# An antibody Fv against a Sphingomonadales acyl carrier protein

The target is an acyl carrier protein from Sphingomonadales, one of the small proteins that typically hold growing fatty acid chains. The site is a largely hydrophobic helix face flanked by acidic loops.

Target sequence: MPVVTIEQLGEIVRDVFDDEVAEITEETTARDVEGWDSLNHIRFMVTVEQRFNVRFTSREVESLHNVGDLLKALNSKSPS

The starting Fv has a heavy chain (HC) and a light chain (LC): VH: QVQLVQSGAELKKPGSSVKVSCKASGYDLTYEVMNWVKQAPGQGLEWIGRILARYDDIHYNQDFKDKATLTVDKSTNTAYMELSSLRSEDTAVYYCAREFKTSFADWGQGTLVTVSS VL: DIQMTQSPSTLSASVGDRVTITCKASENISKRLSWYQQKPGKAPKLLIYGASKLHTGVPSRFSGSGSGTDFTLTISSLQPDDFATYYCGQYKDDTYTFGQGTKVEVK

Here is the predicted structure of the unmutated complex.
Amino acid sequence: MPVVTIEQLGEIVRDVFDDEVAEITEETTARDVEGWDSLNHIRFMVTVEQRFNVRFTSREVESLHNVGDLLKALNSKSPS
Amino acid sequence: QVQLVQSGAELKKPGSSVKVSCKASGYDLTYEVMNWVKQAPGQGLEWIGRILARYDDIHYNQDFKDKATLTVDKSTNTAYMELSSLRSEDTAVYYCAREFKTSFADWGQGTLVTVSS
Amino acid sequence: DIQMTQSPSTLSASVGDRVTITCKASENISKRLSWYQQKPGKAPKLLIYGASKLHTGVPSRFSGSGSGTDFTLTISSLQPDDFATYYCGQYKDDTYTFGQGTKVEVK
Repeated sequence: MPVVTIEQLGEIVRDVFDDEVAEITEETTARDVEGWDSLNHIRFMVTVEQRFNVRFTSREVESLHNVGDLLKALNSKSPS
Repeated sequence: QVQLVQSGAELKKPGSSVKVSCKASGYDLTYEVMNWVKQAPGQGLEWIGRILARYDDIHYNQDFKDKATLTVDKSTNTAYMELSSLRSEDTAVYYCAREFKTSFADWGQGTLVTVSS
Repeated sequence: DIQMTQSPSTLSASVGDRVTITCKASENISKRLSWYQQKPGKAPKLLIYGASKLHTGVPSRFSGSGSGTDFTLTISSLQPDDFATYYCGQYKDDTYTFGQGTKVEVK
């Protein structure tokens, strides 16, 4: 899998939360995005898994606090 | 093409249980939210609950948390809803529905469960 | 629980009529509302999601509007295929509640 970029994650955020989301940074948390509740968080994580062909455990999902954590975790699951 | 095919009609006695199946094709049920909806005869729609198998994420309408149990068999791509301790007010058509943008875009054909003594 | 109230409960109309159905939420649900069509003996069919977004394959004579608490489904020119019962459904806060339905029947 190629290196995952913040732009690619931004596309998924906009798709899952249905547009009009502000620009995404590595510091972005669920609180910063309208509609990012617990259910939509799970939908988002499943979309990420399928898009990048990776898998997360429930414990890994719980450890992610912002987009930067997710980006780092995704790129650690791909050979760099 | 997405398709949801439910098990056939059931005639049950009070106090028994029933397990309704919903076989999905055209997508992997593991990664998509499945919802269940009740429609009693001549009545509107009532949400029962939803399941996302990937994370064992299950959420019930409070009115159904002691009535319904949702599961997914990943190997057969089939969702199940079990209703326990059946009563006459459980007589209804039950639908499974695949979620799209948090709305119910694809529906099974419905399963009539009749509870009578 | 968020209550959804539809009006009218029953509506008599003729082919070609403009039909308007309303749905009122007991609290602000933003645009987290869908509209469904159901014919007797059939599963519901999604028409509109996000208050105003037309689902794939739904004819353009259907439209939705509203935000907050007041929502409207409009059929610009009623067709024979449109005689059915219509439901709104809200999906705020990981719960789903439906309006009681509006039956559109032949005048």

Numbering is sequential along each chain, and residues without an HC or LC label belong to the target. All structures and changes in binding are computed, and none has been confirmed by measurement. Each mutant is built on the incumbent, the best design so far, and compared with it.

## The light chain near the Glu34 to Leu39 stretch

LC Asp94Phe puts an aromatic ring in CDR-L3, where the aspartate rests against Leu39. The mutant is predicted to bind worse. The model cannot place it confidently, so its contacts are unknown. A leucine neighbour might seem to invite phenylalanine, but the spot may be too tight or too polar.

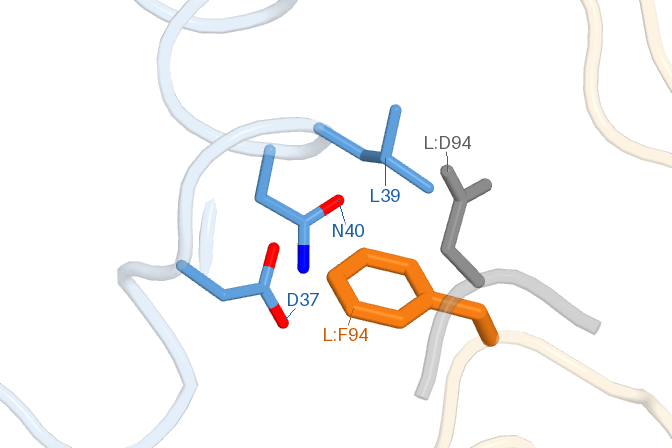
LC Asp94Phe beside Asp37, Leu39 and Asn40, with the old side chain gray, the new one orange and target residues blue. Here and below, any dashes link polar atoms that lie close in one sampled model; the text follows the consensus of the predictions, so the two can differ.

In CDR-L1, LC Arg32His replaces an arginine that only grazes Glu34 and Gly35. This is expected to reduce affinity, and no reliable pose emerges. Histidine is shorter and mostly neutral, so it plausibly gives up a longer-range attraction to the acidic loop.

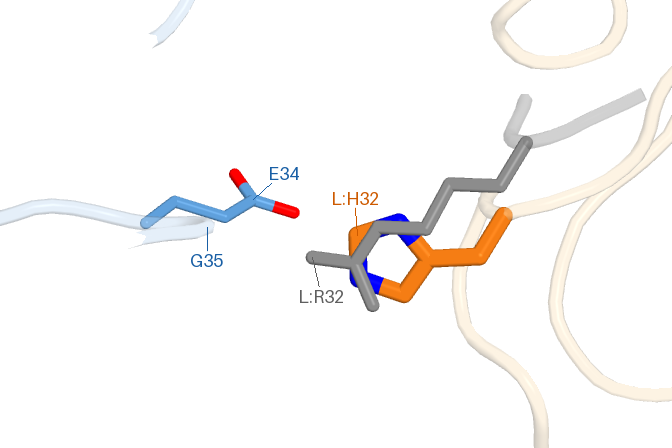
LC Arg32His with Glu34 and Gly35.

## The CDR3 loops

HC Lys101Ser shortens a CDR-H3 residue that forms a salt bridge with Asp15 and hydrogen-bonds to its backbone. By the model, the mutant is less likely to bind. Its placement is uncertain, but serine has neither the charge nor the reach of lysine, which probably explains the loss.

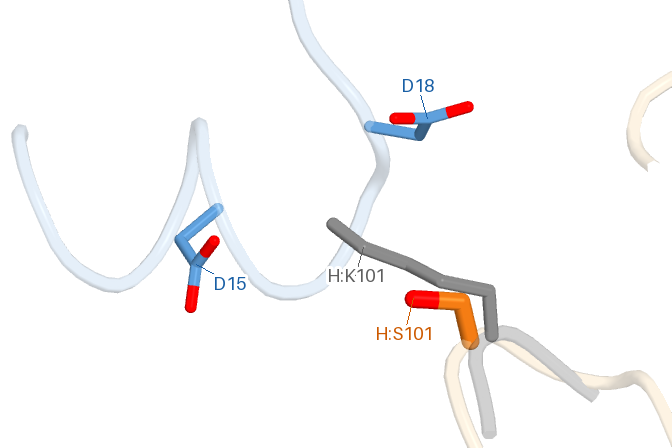
HC Lys101Ser laid onto the earlier design's pose, with Asp15 and Asp18.

Next door, HC Thr102Asn changes a threonine that lies against Arg43. The mutant is predicted to bind better and becomes the incumbent. The asparagine hydrogen-bonds to Asn40, a natural pairing because amides both donate and accept. Elsewhere, LC Arg32 gains a salt bridge with Glu34, while LC Tyr96 loses its hydrogen bond to Arg43. The benefit may come from both the new amide and this wider adjustment.

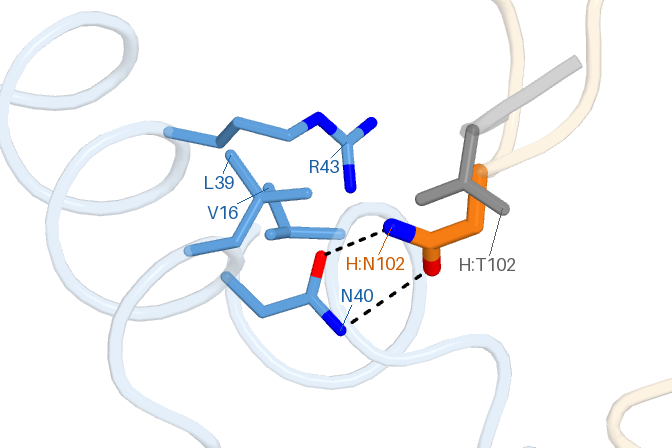
HC Thr102Asn among Val16, Leu39, Asn40 and Arg43.

LC Asp94Gln acts on an aspartate that now hydrogen-bonds to Ser38, bonds through its own backbone to Asp37, and touches Leu39. Affinity is expected to fall. Glutamine keeps only the Ser38 bond. Together with the phenylalanine result, this suggests that a short polar side chain seats the loop better than a larger one.

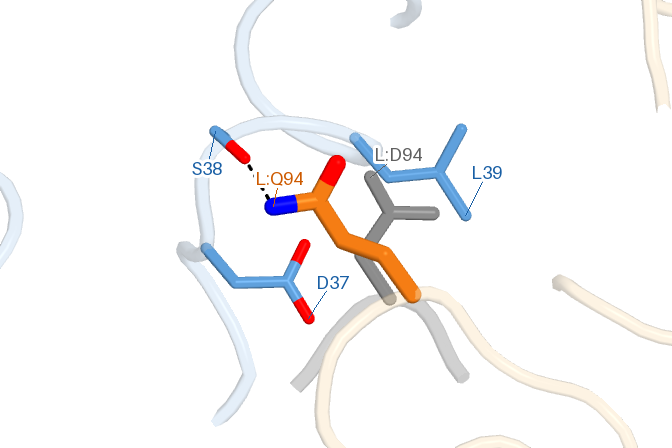
LC Asp94Gln near Asp37, Ser38 and Leu39.

## CDR-H2 on the helix face, CDR-L2 on the flank

HC Tyr55Glu exchanges a tyrosine that covers Met45, Val46 and Val61 and hydrogen-bonds to Glu49. The mutant is predicted to bind far worse, with no dependable pose. The likely trouble is twofold: a hydrophobic patch loses its ring, and a negative charge arrives beside Glu49.

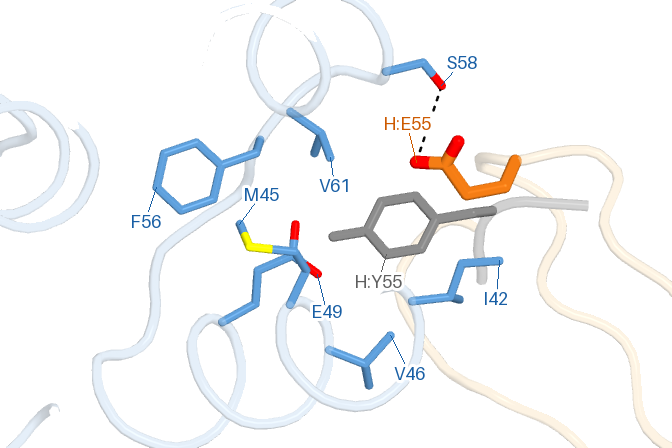
HC Tyr55Glu with Ile42, Met45, Val46, Glu49, Phe56, Ser58 and Val61.

HC Asp57Glu adds one methylene to a side chain that sits against Ile42. The model makes this mutant much less likely to bind and cannot settle its position. The old contact does not explain so large an effect. With charge unchanged, length or loop geometry is the natural suspect.

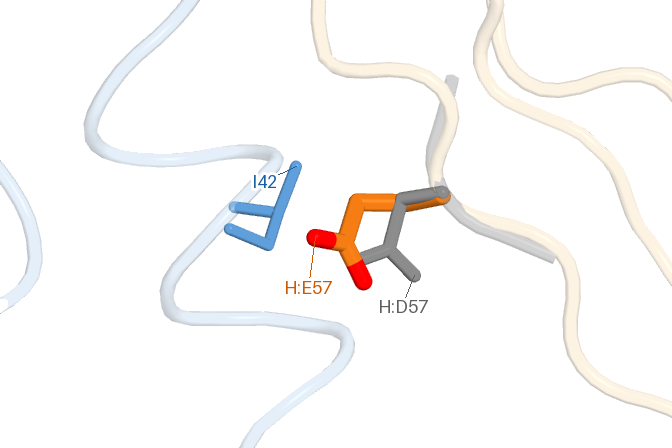
HC Asp57Glu next to Ile42.

With HC Arg50Gln, an arginine leaning on Leu39 becomes a shorter, neutral amide. A large drop in affinity is expected, and the complex is too uncertain to read. Arginine may be supplying both a long surface for the leucine and positive charge toward an acidic target.

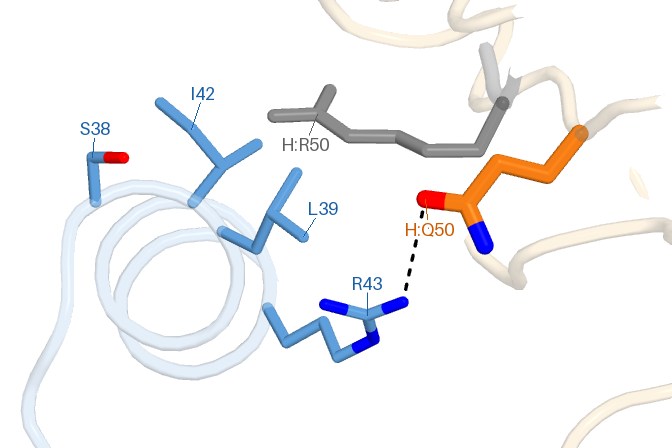
HC Arg50Gln with Ser38, Leu39, Ile42 and Arg43.

On the flank, LC Lys53Tyr replaces a CDR-L2 lysine that lies along Asp18 and forms a salt bridge with it. Binding is predicted to be worse. No trustworthy pose is available, but tyrosine cannot reproduce the ion pair, which is presumably what this acidic loop rewards.

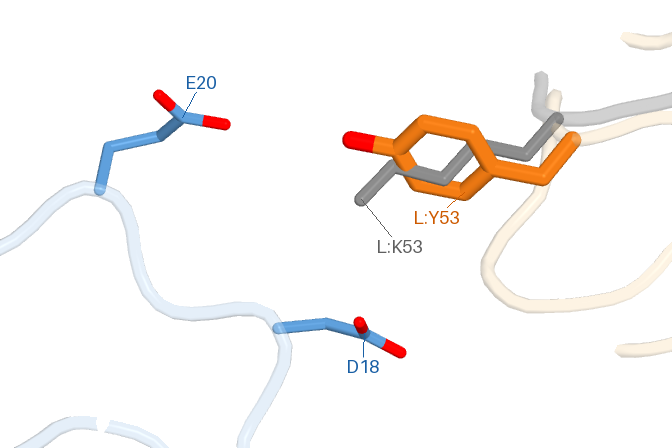
LC Lys53Tyr near Asp18 and Glu20.

Back in CDR-H2, HC Asp57Arg reverses the charge of the residue touching Ile42. The mutant is less likely to bind, according to the model. Arginine still meets Ile42 but finds no salt bridge. Across the interface, LC Asp94 gains a hydrogen bond to the Leu39 backbone yet comes close to the like-charged Asp37. Since glutamate also loses ground, size is a better shared explanation than charge.

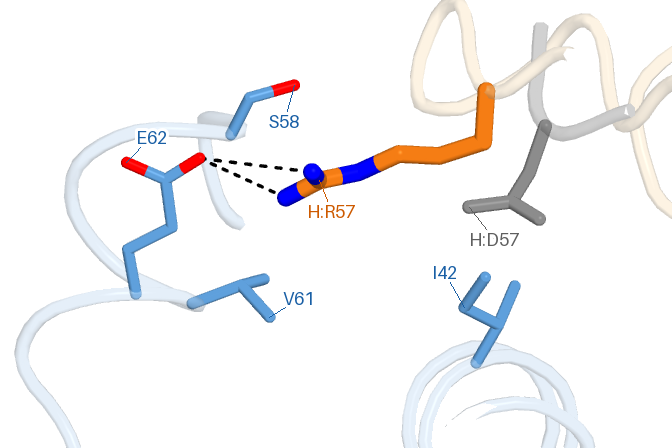
HC Asp57Arg with Ile42, Ser58, Val61 and Glu62.

HC Tyr55Met offers a flexible hydrophobic chain in place of the tyrosine that contacts Met45, Val46, Val61 and Glu49. The replacement is expected to reduce affinity. Methionine touches Ile42 and Val46 but cannot keep the Glu49 hydrogen bond, and the salt bridge from LC Arg32 to Glu34 also disappears. The penalty is milder than with glutamate, suggesting that hydrophobic contact does part of the job and the ring and hydroxyl do the rest.

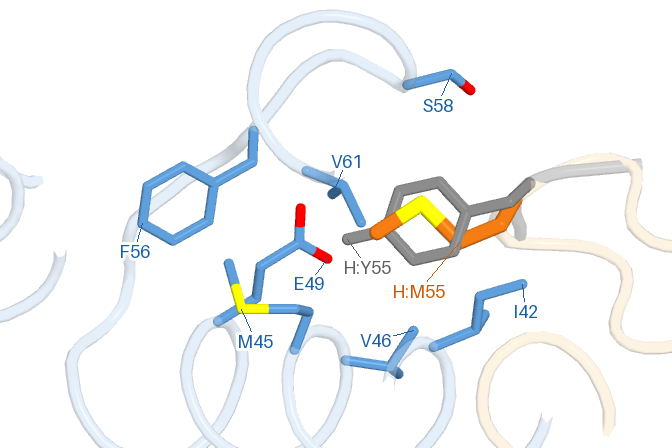
HC Tyr55Met with Ile42, Met45, Val46, Glu49, Phe56, Ser58 and Val61.

HC Leu52Tyr enlarges a leucine nestled against Ile42 and Val46. This mutant is predicted to bind much worse, and its docking is unresolved. A rigid ring probably does not fit where the leucine already meets the helix closely.

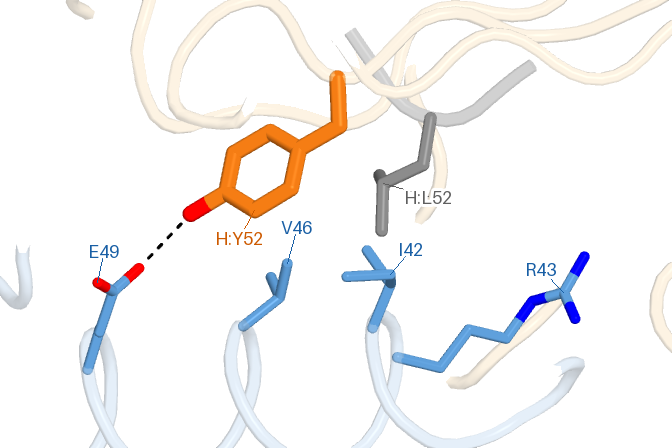
HC Leu52Tyr among Ile42, Arg43, Val46 and Glu49.

## Around Leu39 and Arg43

HC Glu99Gln neutralizes a CDR-H3 glutamate that forms a salt bridge with Arg43. The replacement is expected to enhance affinity and is carried forward in the new incumbent. Glutamine only brushes Leu39 and Arg43, while the backbone of HC Lys101 picks up a hydrogen bond to Arg43. Burying a carboxylate means stripping away its water, and the salt bridge may not have repaid that cost. Shedding negative charge could also suit this acidic target.

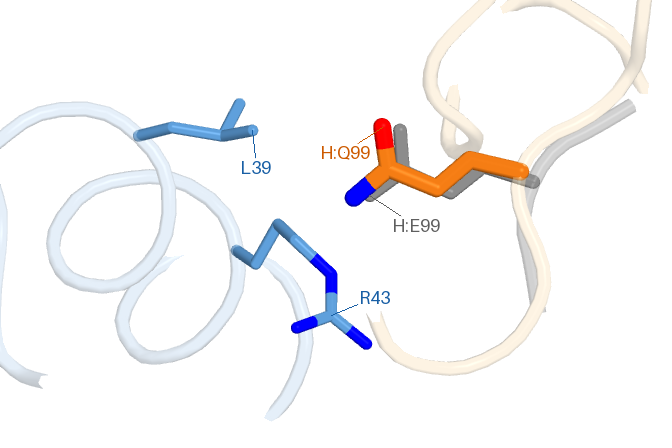
HC Glu99Gln beside Leu39 and Arg43.

In CDR-H1, HC Val33Tyr swaps out a small residue in contact with Leu39 and Arg43. The model predicts worse binding. Tyrosine keeps those contacts and adds Ile42, but HC Tyr55 loses its packing with Met45 and Glu49. LC Asp94 also loses its backbone bond to Asp37 and sits near that residue's charge. The extra bulk seems to gain local contact by unseating other parts of the interface.

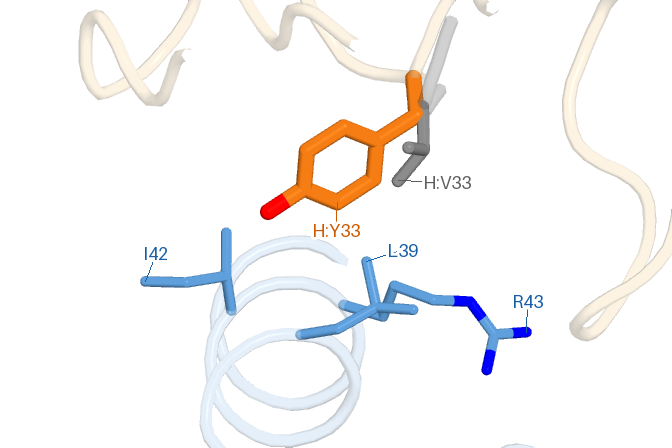
HC Val33Tyr with Leu39, Ile42 and Arg43.

## The edges near Ile42 and Asp37

HC Asp57Arg is now made on the incumbent carrying HC Gln99, where the aspartate still touches Ile42. In this background the mutant is far less likely to bind, by the model. Arginine retains the Ile42 contact, LC Asp94 again approaches the charge of Asp37, and HC Tyr55 stops packing against Glu49. The direction matches the earlier result, but the size of the effect appears to depend on the background.

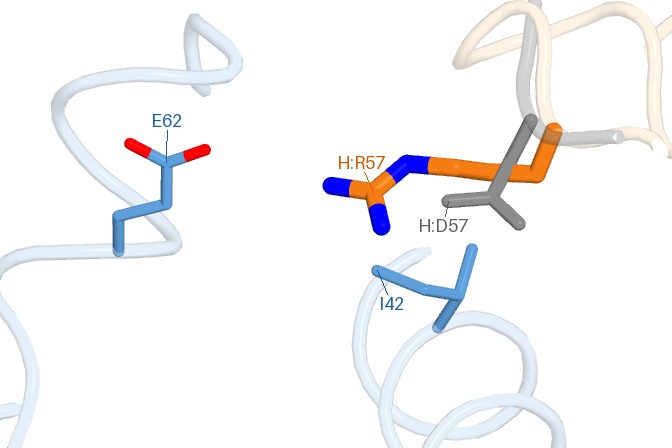
HC Asp57Arg near Ile42 and Glu62.

LC Tyr91Ala removes a CDR-L3 ring that makes only glancing contact with Asp37. The mutant is predicted to bind better and takes over as the incumbent. Alanine is just as marginal a contact, and the backbone bond from HC Lys101 to Arg43 is lost, so the contacts do not explain the gain. Perhaps the smaller side chain lets neighbouring loops settle.

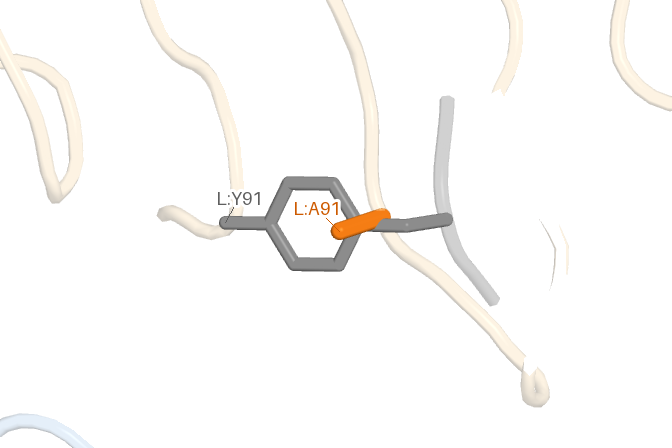
Close-up of LC Tyr91Ala, with no target residue near enough to be drawn.

HC Asp57Leu places a hydrophobic side chain where the aspartate meets Ile42. It is expected to reduce affinity sharply. Leucine keeps that contact, and new ones appear: HC Tyr55 with Ser58, HC Gln99 with Leu39, and an LC Arg32 hydrogen bond to the Gly35 backbone. However, HC Val33 leaves Arg43, HC Tyr55 leaves Ile42, and LC Lys53 loses its salt bridge with Asp18. Acidic, basic and hydrophobic replacements all fare worse here, so aspartate's compact polar shape may help hold CDR-H2 in position.

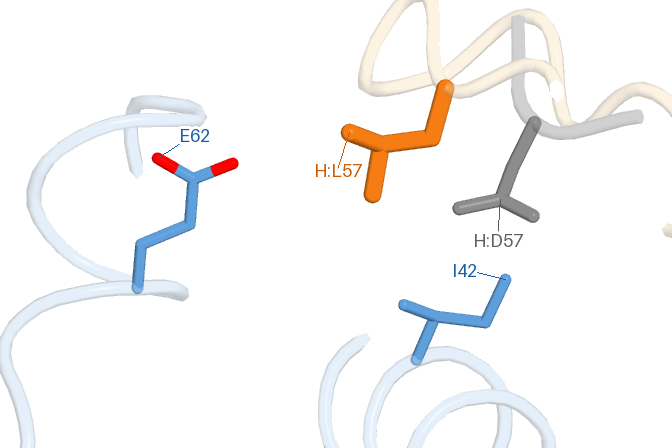
HC Asp57Leu with Ile42 and Glu62.

## What this target wants from a binder

The best design carries HC Thr102Asn, HC Glu99Gln and LC Tyr91Ala. It is predicted to bind far better than the starting Fv, with moderate confidence in the modelled interface.

Its sequence is: VH: QVQLVQSGAELKKPGSSVKVSCKASGYDLTYEVMNWVKQAPGQGLEWIGRILARYDDIHYNQDFKDKATLTVDKSTNTAYMELSSLRSEDTAVYYCARQFKNSFADWGQGTLVTVSS VL: DIQMTQSPSTLSASVGDRVTITCKASENISKRLSWYQQKPGKAPKLLIYGASKLHTGVPSRFSGSGSGTDFTLTISSLQPDDFATYYCGQAKDDTYTFGQGTKVEVK

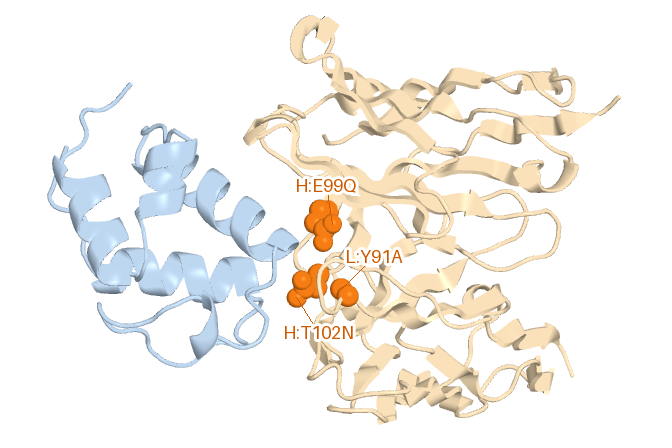
The whole final complex, target pale blue and binder pale orange, with side chains that differ from the start as orange spheres.

On the helix face formed by Leu39, Ile42, Met45 and Val46, the predictions favor a close fit: small HC Val33, aliphatic HC Leu52, long HC Arg50, and HC Tyr55 with its ring on the patch and its hydroxyl toward Glu49. HC Tyr31 and HC Arg54 also contact this helix, though neither is tested.

On the acidic flanks they favor long, positive side chains: HC Lys101 for Asp15, LC Lys53 for Asp18 and Asp19, and LC Arg32 near the Glu34 loop. Around Asn40 and Arg43, the neutral amides HC Asn102 and HC Gln99 are preferred. Short aspartates suit HC 57 and LC 94, and alanine suits LC 91.

The predictions argue against adding bulk at HC 33, 52 and 57 or LC 94, removing the flanking positive charges, or putting an acid on the hydrophobic patch. An extra contact or a salt bridge is not automatically a gain, so judge each replacement by how the whole interface responds.